Designing a minibinder for bacterial ATP synthase subunit delta

Target sequence: MNTELQGIASKYAEAVLDLAVSARQEEQMLNELKLIADVIASDRDMTIIINHPSIDSTEKKRFLSSLFQGKISELADNLIGLLADKRRLNLIPFIESNYRELLNQRKNILSASLSCSEPLADSAIANIKAQLAEHLGKTLELEVKVDPSLIGGLVLKMGDQVIDGSLKGQLRSLEKTLLSV

Starting binder: SRPMSPEELDRFIARLREYGRESKGGGSEAAVERIIDIIKRPKYDYEEEEYPEEFGEEDEEELEAWRRRQRRRNR

The two are predicted to dock like this:
């Protein structure tokens, strides 16, 4: 299910990124997609509206355009219209995610998240970030979370891959796992 | 999903009206009231079949045409 939606969303994300690059507004468009996706994905009232069977695409377009008036570009507003006509407004969170990934690839940036059973000192986080960036040859965006439900370790997520393991002196082991896929 | 209870519907309507008031532009309040009218109607034979989640050749052509139209507008 989500894999199929990701494929469709990737098509839209590619088109929107191309347009945003041409307009030199690729970062602005990312921020606007995030704003729209947060409303759609996190706000139950908005989810009810965009999925409501009695509200046609014209009314959905009008409502969303009014809600975001003054907060989004004409390109973002036109994207909402296209998706409403195709009944694909629910794809917007996936489009944002795919757009961010494509933009990061364009900038040679790797996004990663690290979930830990216990809080890490800032110096440990910086060291992990530096070691990962050095081994992977990429600029790294690293988000760190505390998840007390983890048993005995760390979970590293990079793009679509999830590595469940310790990050102590085992950075090389983790690197081997990523390369052996 | 189950229908909202009358209390849930009242709270939902109140939140929609707040969105309308907080938005800039006079059109958002009117759009919110149209949405409320639609939602408050008794359920009738509105059959809505969801579109399949497929992206075919027609979708690719439509997206490319849309992309070209947006590029011209951005000039």
């Amino acid at each position: 299910m989500n894999t199929e939606l990701q494929g469709i969303a990737s098509k839209y994300a590619e088109a929107v990124l191309d347009l945003a690059v041409s307009a030199r507004q690729e970062e602005q468009m990312l921020n606007e997609l995030k704003l729209i996706a947060d409303v759609i994905a996190s706000d139950r009232d908005m989810t009810i509206i965009i999925n409501h069977p009695s509200i046609d695409s014209t009314e959905k377009k009008r409502f969303l355009s009014s809600l975001f008036q003054g907060k989004i570009s004409e390109l973002a507003d036109n994207l909402i219209g296209l998706l409403a006509d195709k009944r694909r407004l629910n794809l917007i969170p996936f489009i944002e995610s795919n757009y961010r990934e494509l933009l990061n690839q364009r900038k040679n940036i790797l996004s990663a998240s690290l979930s830990c059973s216990e809080p890490l000192a800032d110096s440990a986080i910086a060291n992990i970030k530096a070691q990962l960036a050095e081994h992977l040859g990429k600029t790294l965006e690293l988000e760190v979370k505390v998840d007390p439900s983890l048993i005995g370790g760390l979970v590293l997520k990079m793009g679509d891959q999830v590595i469940d393991g310790s990050l102590k002196g085992q950075l090389r082991s983790l690197e081997k796992t990523l390369l052996s896929v | 999903s189950r229908p909202m209870s009358p209390e849930e519907l009242d709270r939902f309507i109140a939140r929609l009206r707040e969105y309308g008031r907080e938005s800039k532009g006079g059109g958002s309040e009117a759009a919110v009231e149209r949405i409320i009218d639609i939602i408050k109607r008794p359920k009738y034979d509105y059959e809505e079949e969801e579109y399949p989640e497929e992206f075919g050749e027609e979708d690719e052509e439509e997206l490319e045409a849309w992309r070209r139209r947006q590029r011209r507008r951005n000039r």

Every structure here is predicted, and every binding outcome is inferred from those models rather than measured.

Problem. Each mutant swaps binder residues in the parent, the best design so far. What does Leu9 to Phe, in helix 1, do to the starting design?

Solution. Predicted binding is essentially unchanged. Neither side chain keeps steady contact with the target, so the ring has nothing evident to contribute. The parent stays.

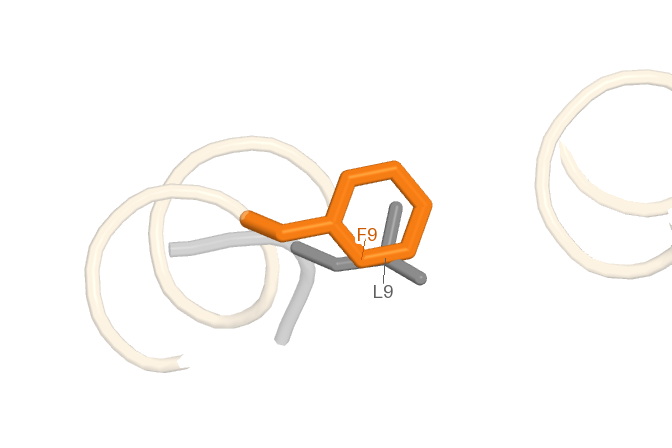
Leu9 to Phe, with the old side chain gray and the new orange; target residues, blue in close-ups, are too distant to appear. Each close-up shows one of several predicted models, with close polar atoms joined by dashes; the text counts only contacts that most of the models share.

Problem. What follows from Leu63 to Ala, in helix 3?

Solution. The mutant is predicted to bind more weakly, and its placement is uncertain. Leucine rests against the target's Lys11, Tyr12 and Ala15, and a lone methyl group probably cannot fill that space. Leucine is retained.

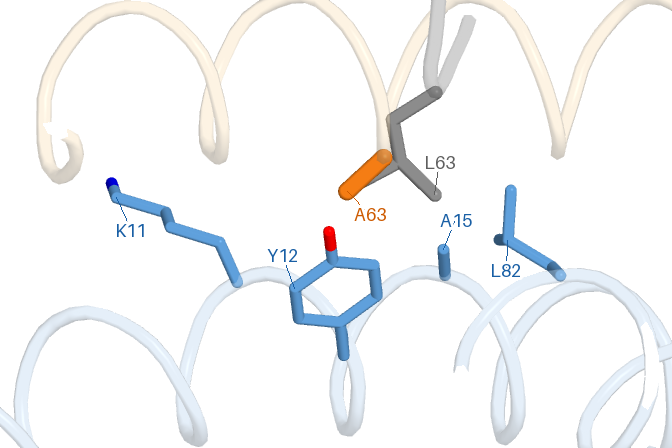
Leu63 to Ala beside target Lys11, Tyr12, Ala15 and Leu82.

Problem. How does the binder fare with Lys24 to Gln in a loop, Ala31 to Gly in helix 2 and Gln70 to Asn in helix 3?

Solution. The modelled interface is about as good as before. Position 24 makes no lasting contact either way, and Gly31 gives up alanine's contact with target Phe63. Asn70, still an amide, preserves the packing against target Leu19, Leu75 and Asn78 and the hydrogen bond to Asn78. Polar contacts gained elsewhere may offset the loss. None of the swaps is kept.

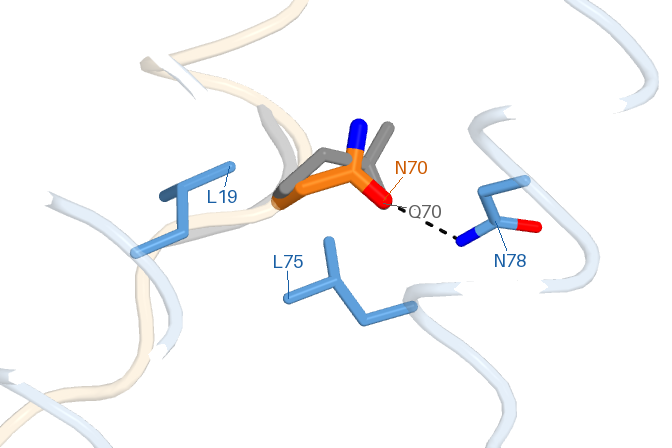
Gln70 to Asn with target Leu19, Leu75 and Asn78.

Problem. What about Leu63 to Tyr, in helix 3?

Solution. The modelled interface deteriorates, and no reliable binding pose emerges. Tyrosine's length or polar hydroxyl may suit leucine's site poorly, though there are no dependable new contacts to confirm this. The swap is dropped.

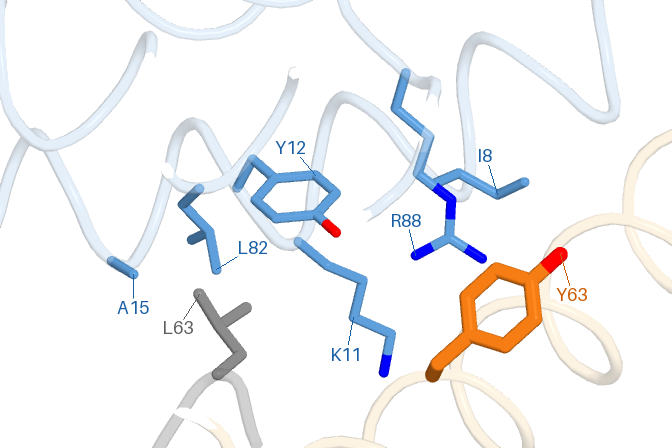
Leu63 to Tyr, overlaid on the parent's pose, among target Ile8, Lys11, Tyr12, Ala15, Leu82 and Arg88.

Problem. What is the effect of Phe55 to Trp, in the loop before helix 3?

Solution. This mutant is predicted to bind more tightly. Tryptophan keeps phenylalanine's contacts with target Ile8, Lys11 and Tyr12 and also reaches Arg88. Its broader ring plausibly covers more surface, and aromatic faces pair well with arginine. It becomes the parent.

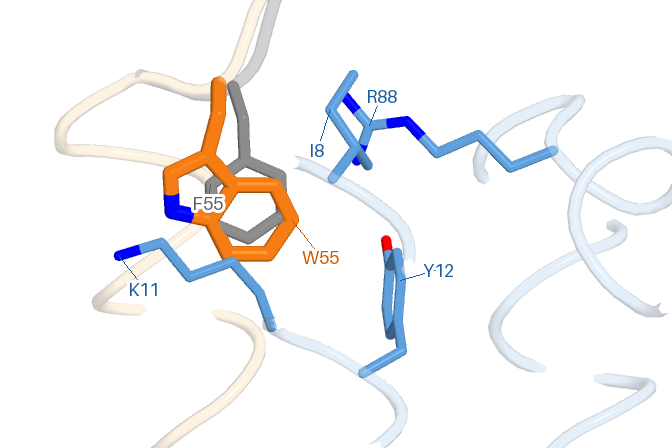
Phe55 to Trp with target Ile8, Lys11, Tyr12 and Arg88.

Problem. How does Ile39 to Gly, in helix 2, turn out?

Solution. Binding is predicted to be weaker, with the pose left in doubt. Isoleucine lies against target His52 and Ile55. Glycine has no side chain to do so and may also loosen the helix. Ile39 stays.

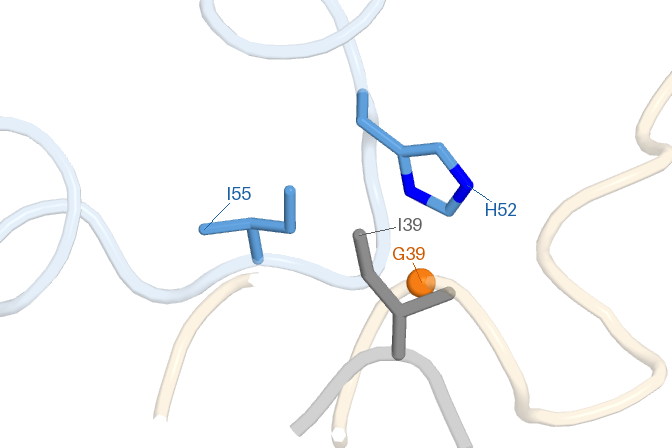
Ile39 to Gly near target His52 and Ile55.

Problem. What comes of combining Phe12 to Met in helix 1, Lys24 to Pro in the following loop and Ser28 to Ala in helix 2?

Solution. The modelled interface improves. Flexible Met12 retains contact with target Asp45 and Ile48 and adds Ile49. Pro24 meets target Lys71, where lysine had no steady partner. Ala28 trades a backbone hydrogen bond with target Ser66 for packing against Ser66 and Leu67. Better nonpolar fit is a plausible cause, but no single swap can be credited. All three carry forward.

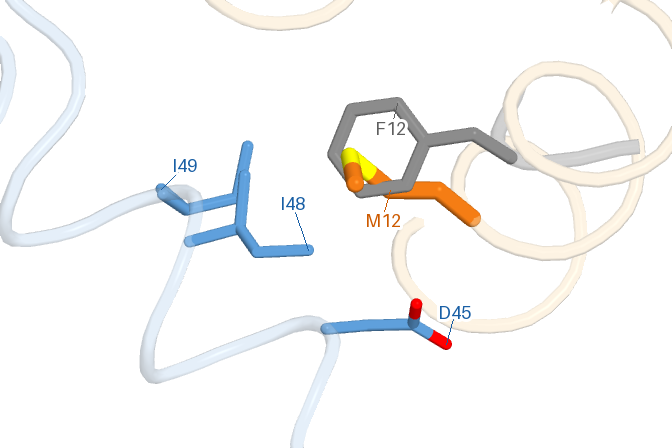
Phe12 to Met with target Asp45, Ile48 and Ile49.

Problem. What happens with Met12 to Leu, in helix 1?

Solution. The mutant is predicted to bind more weakly. Leucine touches target Asp45 and Ile49 but misses Ile48, and binder Ala31 loses target Phe63. The branched side chain may fit this particular parent less well. Methionine remains.

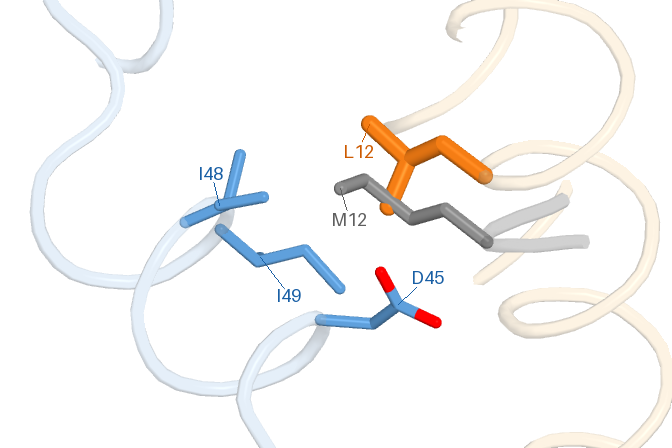
Met12 to Leu beside target Asp45, Ile48 and Ile49.

Problem. How do Pro42 to Asp and Lys43 to Arg, in the loop after helix 2, affect the design?

Solution. Tighter binding is predicted. Proline had no steady contact, whereas Asp42 nestles against target His52 and Ser54, making a backbone hydrogen bond with the former and a hydrogen bond with the latter. Arg43 loses lysine's faint contact with them. The binder's Asp45 also gains a salt bridge to target Arg44 and contact with Ile48. Asp42 looks the likelier contributor, but it is not tested alone. Both swaps are adopted.

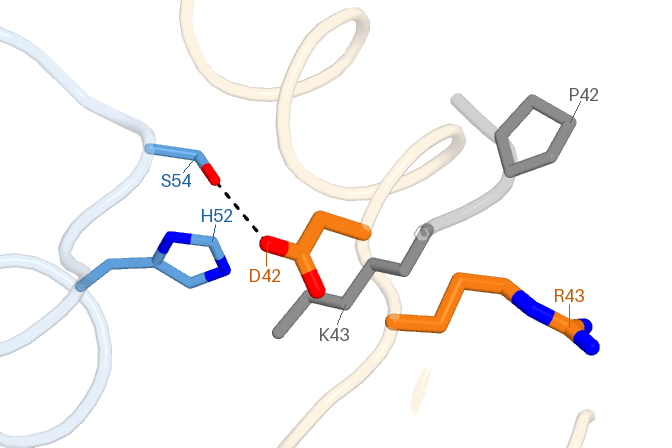
Pro42 to Asp and Lys43 to Arg near target His52 and Ser54, with the old binder overlaid on the new pose.

Problem. In the same loop, what does swapping the binder's Asp45 to Ile do?

Solution. The modelled interface improves. The salt bridge to target Arg44 disappears, and binder Tyr51 loses target Leu5 and Asn90, but contact with target Ile48 persists. A hydrocarbon side chain probably suits Ile48 better than a charge does, and an exposed salt bridge can be worth little. This is the new parent.

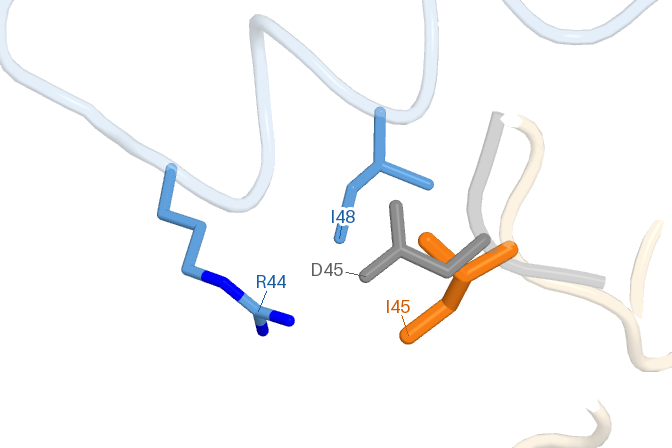
Binder Asp45 to Ile with target Arg44 and Ile48.

Problem. What results from Val32 to Asp, in helix 2?

Solution. The modelled interface deteriorates. Both residues touch target Phe63, but pressing a carboxylate against that ring likely costs it favorable contact with water. Other contacts shift too, with binder Tyr19 losing target Val39 and Asp43. Valine stays.

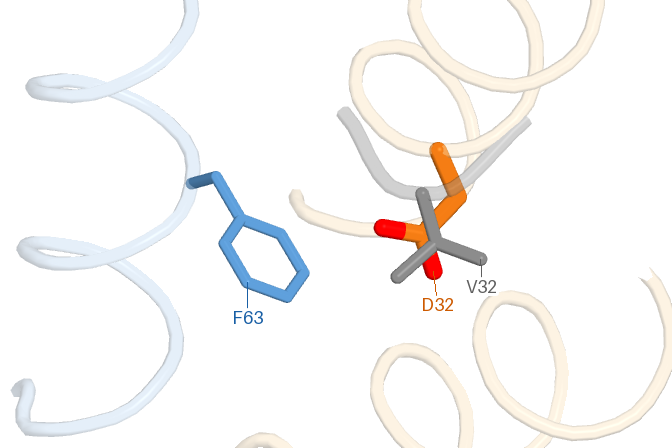
Val32 to Asp against target Phe63.

Problem. What is the joint effect of Tyr19 to Met, Ala31 to Ile and Leu63 to Phe, one in each helix?

Solution. Predicted binding barely moves. Met19 keeps target Met46 and Leu67 but loses Val39, Phe63 and tyrosine's hydrogen bond to Asp43. Ile31 extends to target Glu59, and the binder's Phe63 adds target Leu82 to leucine's partners. Gains and losses may cancel. Since a ring is tolerated at 63 in this combination, bulk alone may not explain the earlier tyrosine result. The parent stands.

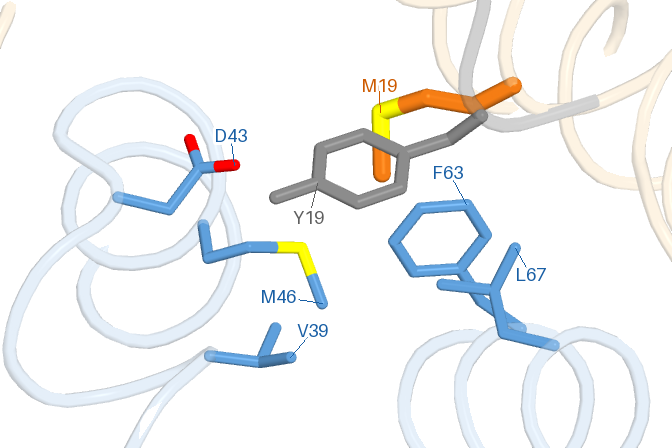
Tyr19 to Met among target Val39, Asp43, Met46, Phe63 and Leu67.

Problem. How does Trp66 to Phe, in helix 3, compare?

Solution. The modelled interface holds roughly level. Phenylalanine no longer reaches target Val16 but still meets Leu19, Leu75, Asn78, Leu79 and Leu82. The smaller ring apparently covers enough of this leucine-rich patch. Trp66 is retained.

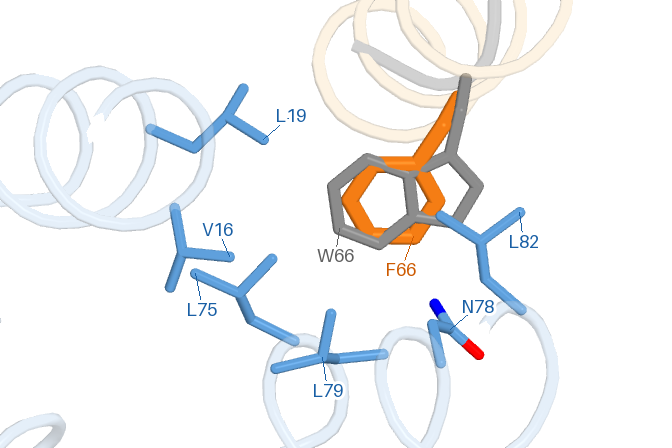
Trp66 to Phe with target Val16, Leu19, Leu75, Asn78, Leu79 and Leu82.

Problem. What do Ala31 to Gly in helix 2, Asp42 to Lys in the next loop and Gln70 to Met in helix 3 do together?

Solution. This mutant is predicted to bind far more weakly. Gly31 only grazes the target, where alanine sat against Arg62 and Phe63. Lys42 keeps the backbone hydrogen bond with target His52 but loses the packing there and the hydrogen bond to Ser54. Met70 preserves glutamine's packing without its hydrogen bond to target Asn78. Gly31 was tolerated in an earlier combination, so the lost hydrogen bonds are suspects, though blame cannot be apportioned. All are discarded.

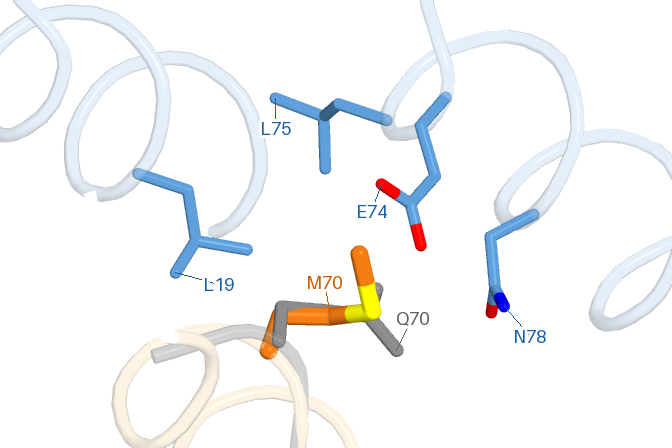
Gln70 to Met with target Leu19, Glu74, Leu75 and Asn78.

Problem. What about Gly25 to Asp, in a loop, with Ile39 to Val, in helix 2?

Solution. Little changes in predicted binding. Position 25 has no steady partner before or after. Valine only brushes target Ile49, His52 and Ile55, which isoleucine packs against, yet unlike glycine it may retain enough bulk. Neither swap is kept.

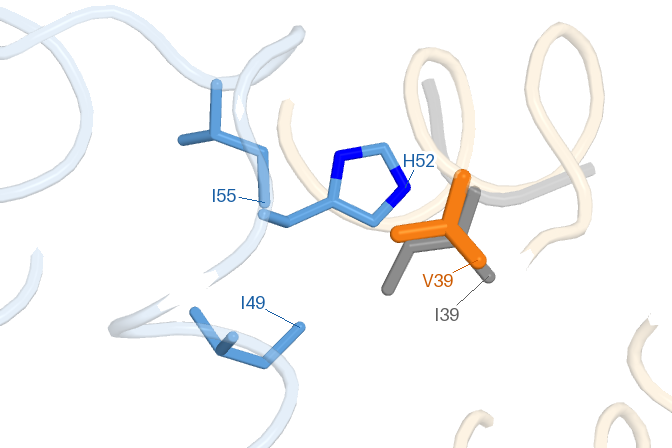
Ile39 to Val near target Ile49, His52 and Ile55.

Problem. What does Met12 to Leu do in the current parent?

Solution. This time the modelled interface is about the same. Methionine now touches target Asp45 and Ile48, while leucine touches Asp45 and Ile49. Exchanging one isoleucine partner for another may be an even trade, so leucine's earlier penalty seems to depend on context. Met12 stays.

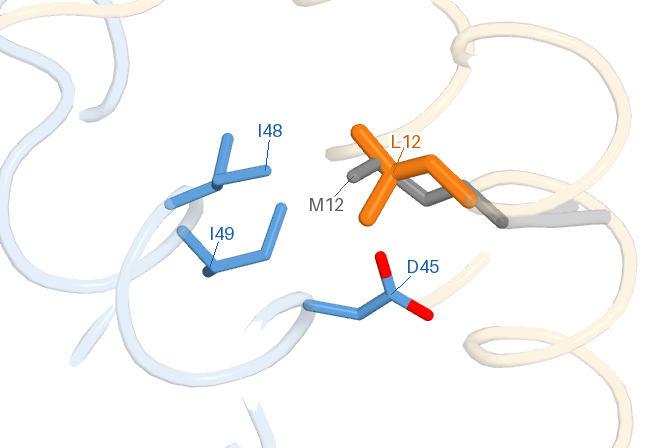
Met12 to Leu in the current parent, with target Asp45, Ile48 and Ile49.

The best design carries Phe12 to Met, Lys24 to Pro, Ser28 to Ala, Pro42 to Asp, Lys43 to Arg, Asp45 to Ile and Phe55 to Trp. It is predicted to bind far more tightly than the start, with a confidently modelled interface.

Final binder: SRPMSPEELDRMIARLREYGRESPGGGAEAAVERIIDIIKRDRYIYEEEEYPEEWGEEDEEELEAWRRRQRRRNR

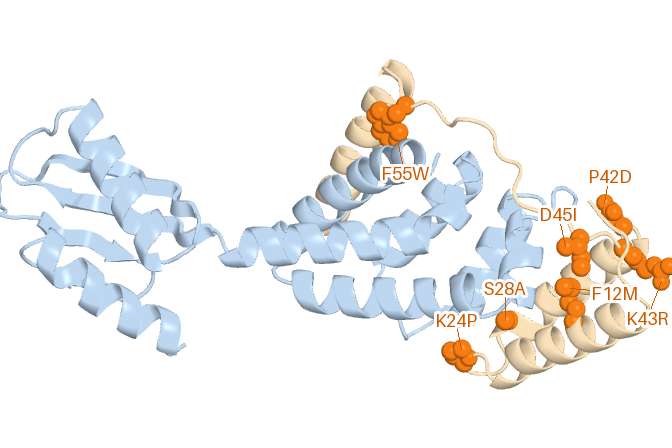
The final complex, target pale blue and binder pale orange, with side chains that differ from the start as orange spheres.

The predictions favor nonpolar coverage of two target regions. One takes binder Trp55 against target Ile8, Tyr12 and Arg88, Leu63 against target Lys11, Tyr12 and Ala15, and tryptophan or phenylalanine at binder 66 on the leucine-rich patch. The other, around target Ile48, Ile49, Ile55 and Phe63, favors hydrophobic side chains at binder 12, 32, 39 and 45.

Among polar contacts, the models appear to prefer binder Asp42 by target His52 and Ser54 and an amide at binder 70 facing target Asn78, though neither is tested in isolation. They disfavor aspartate at binder 32, glycine at 39, alanine or tyrosine at 63, and the combination of Gly31, Lys42 and Met70.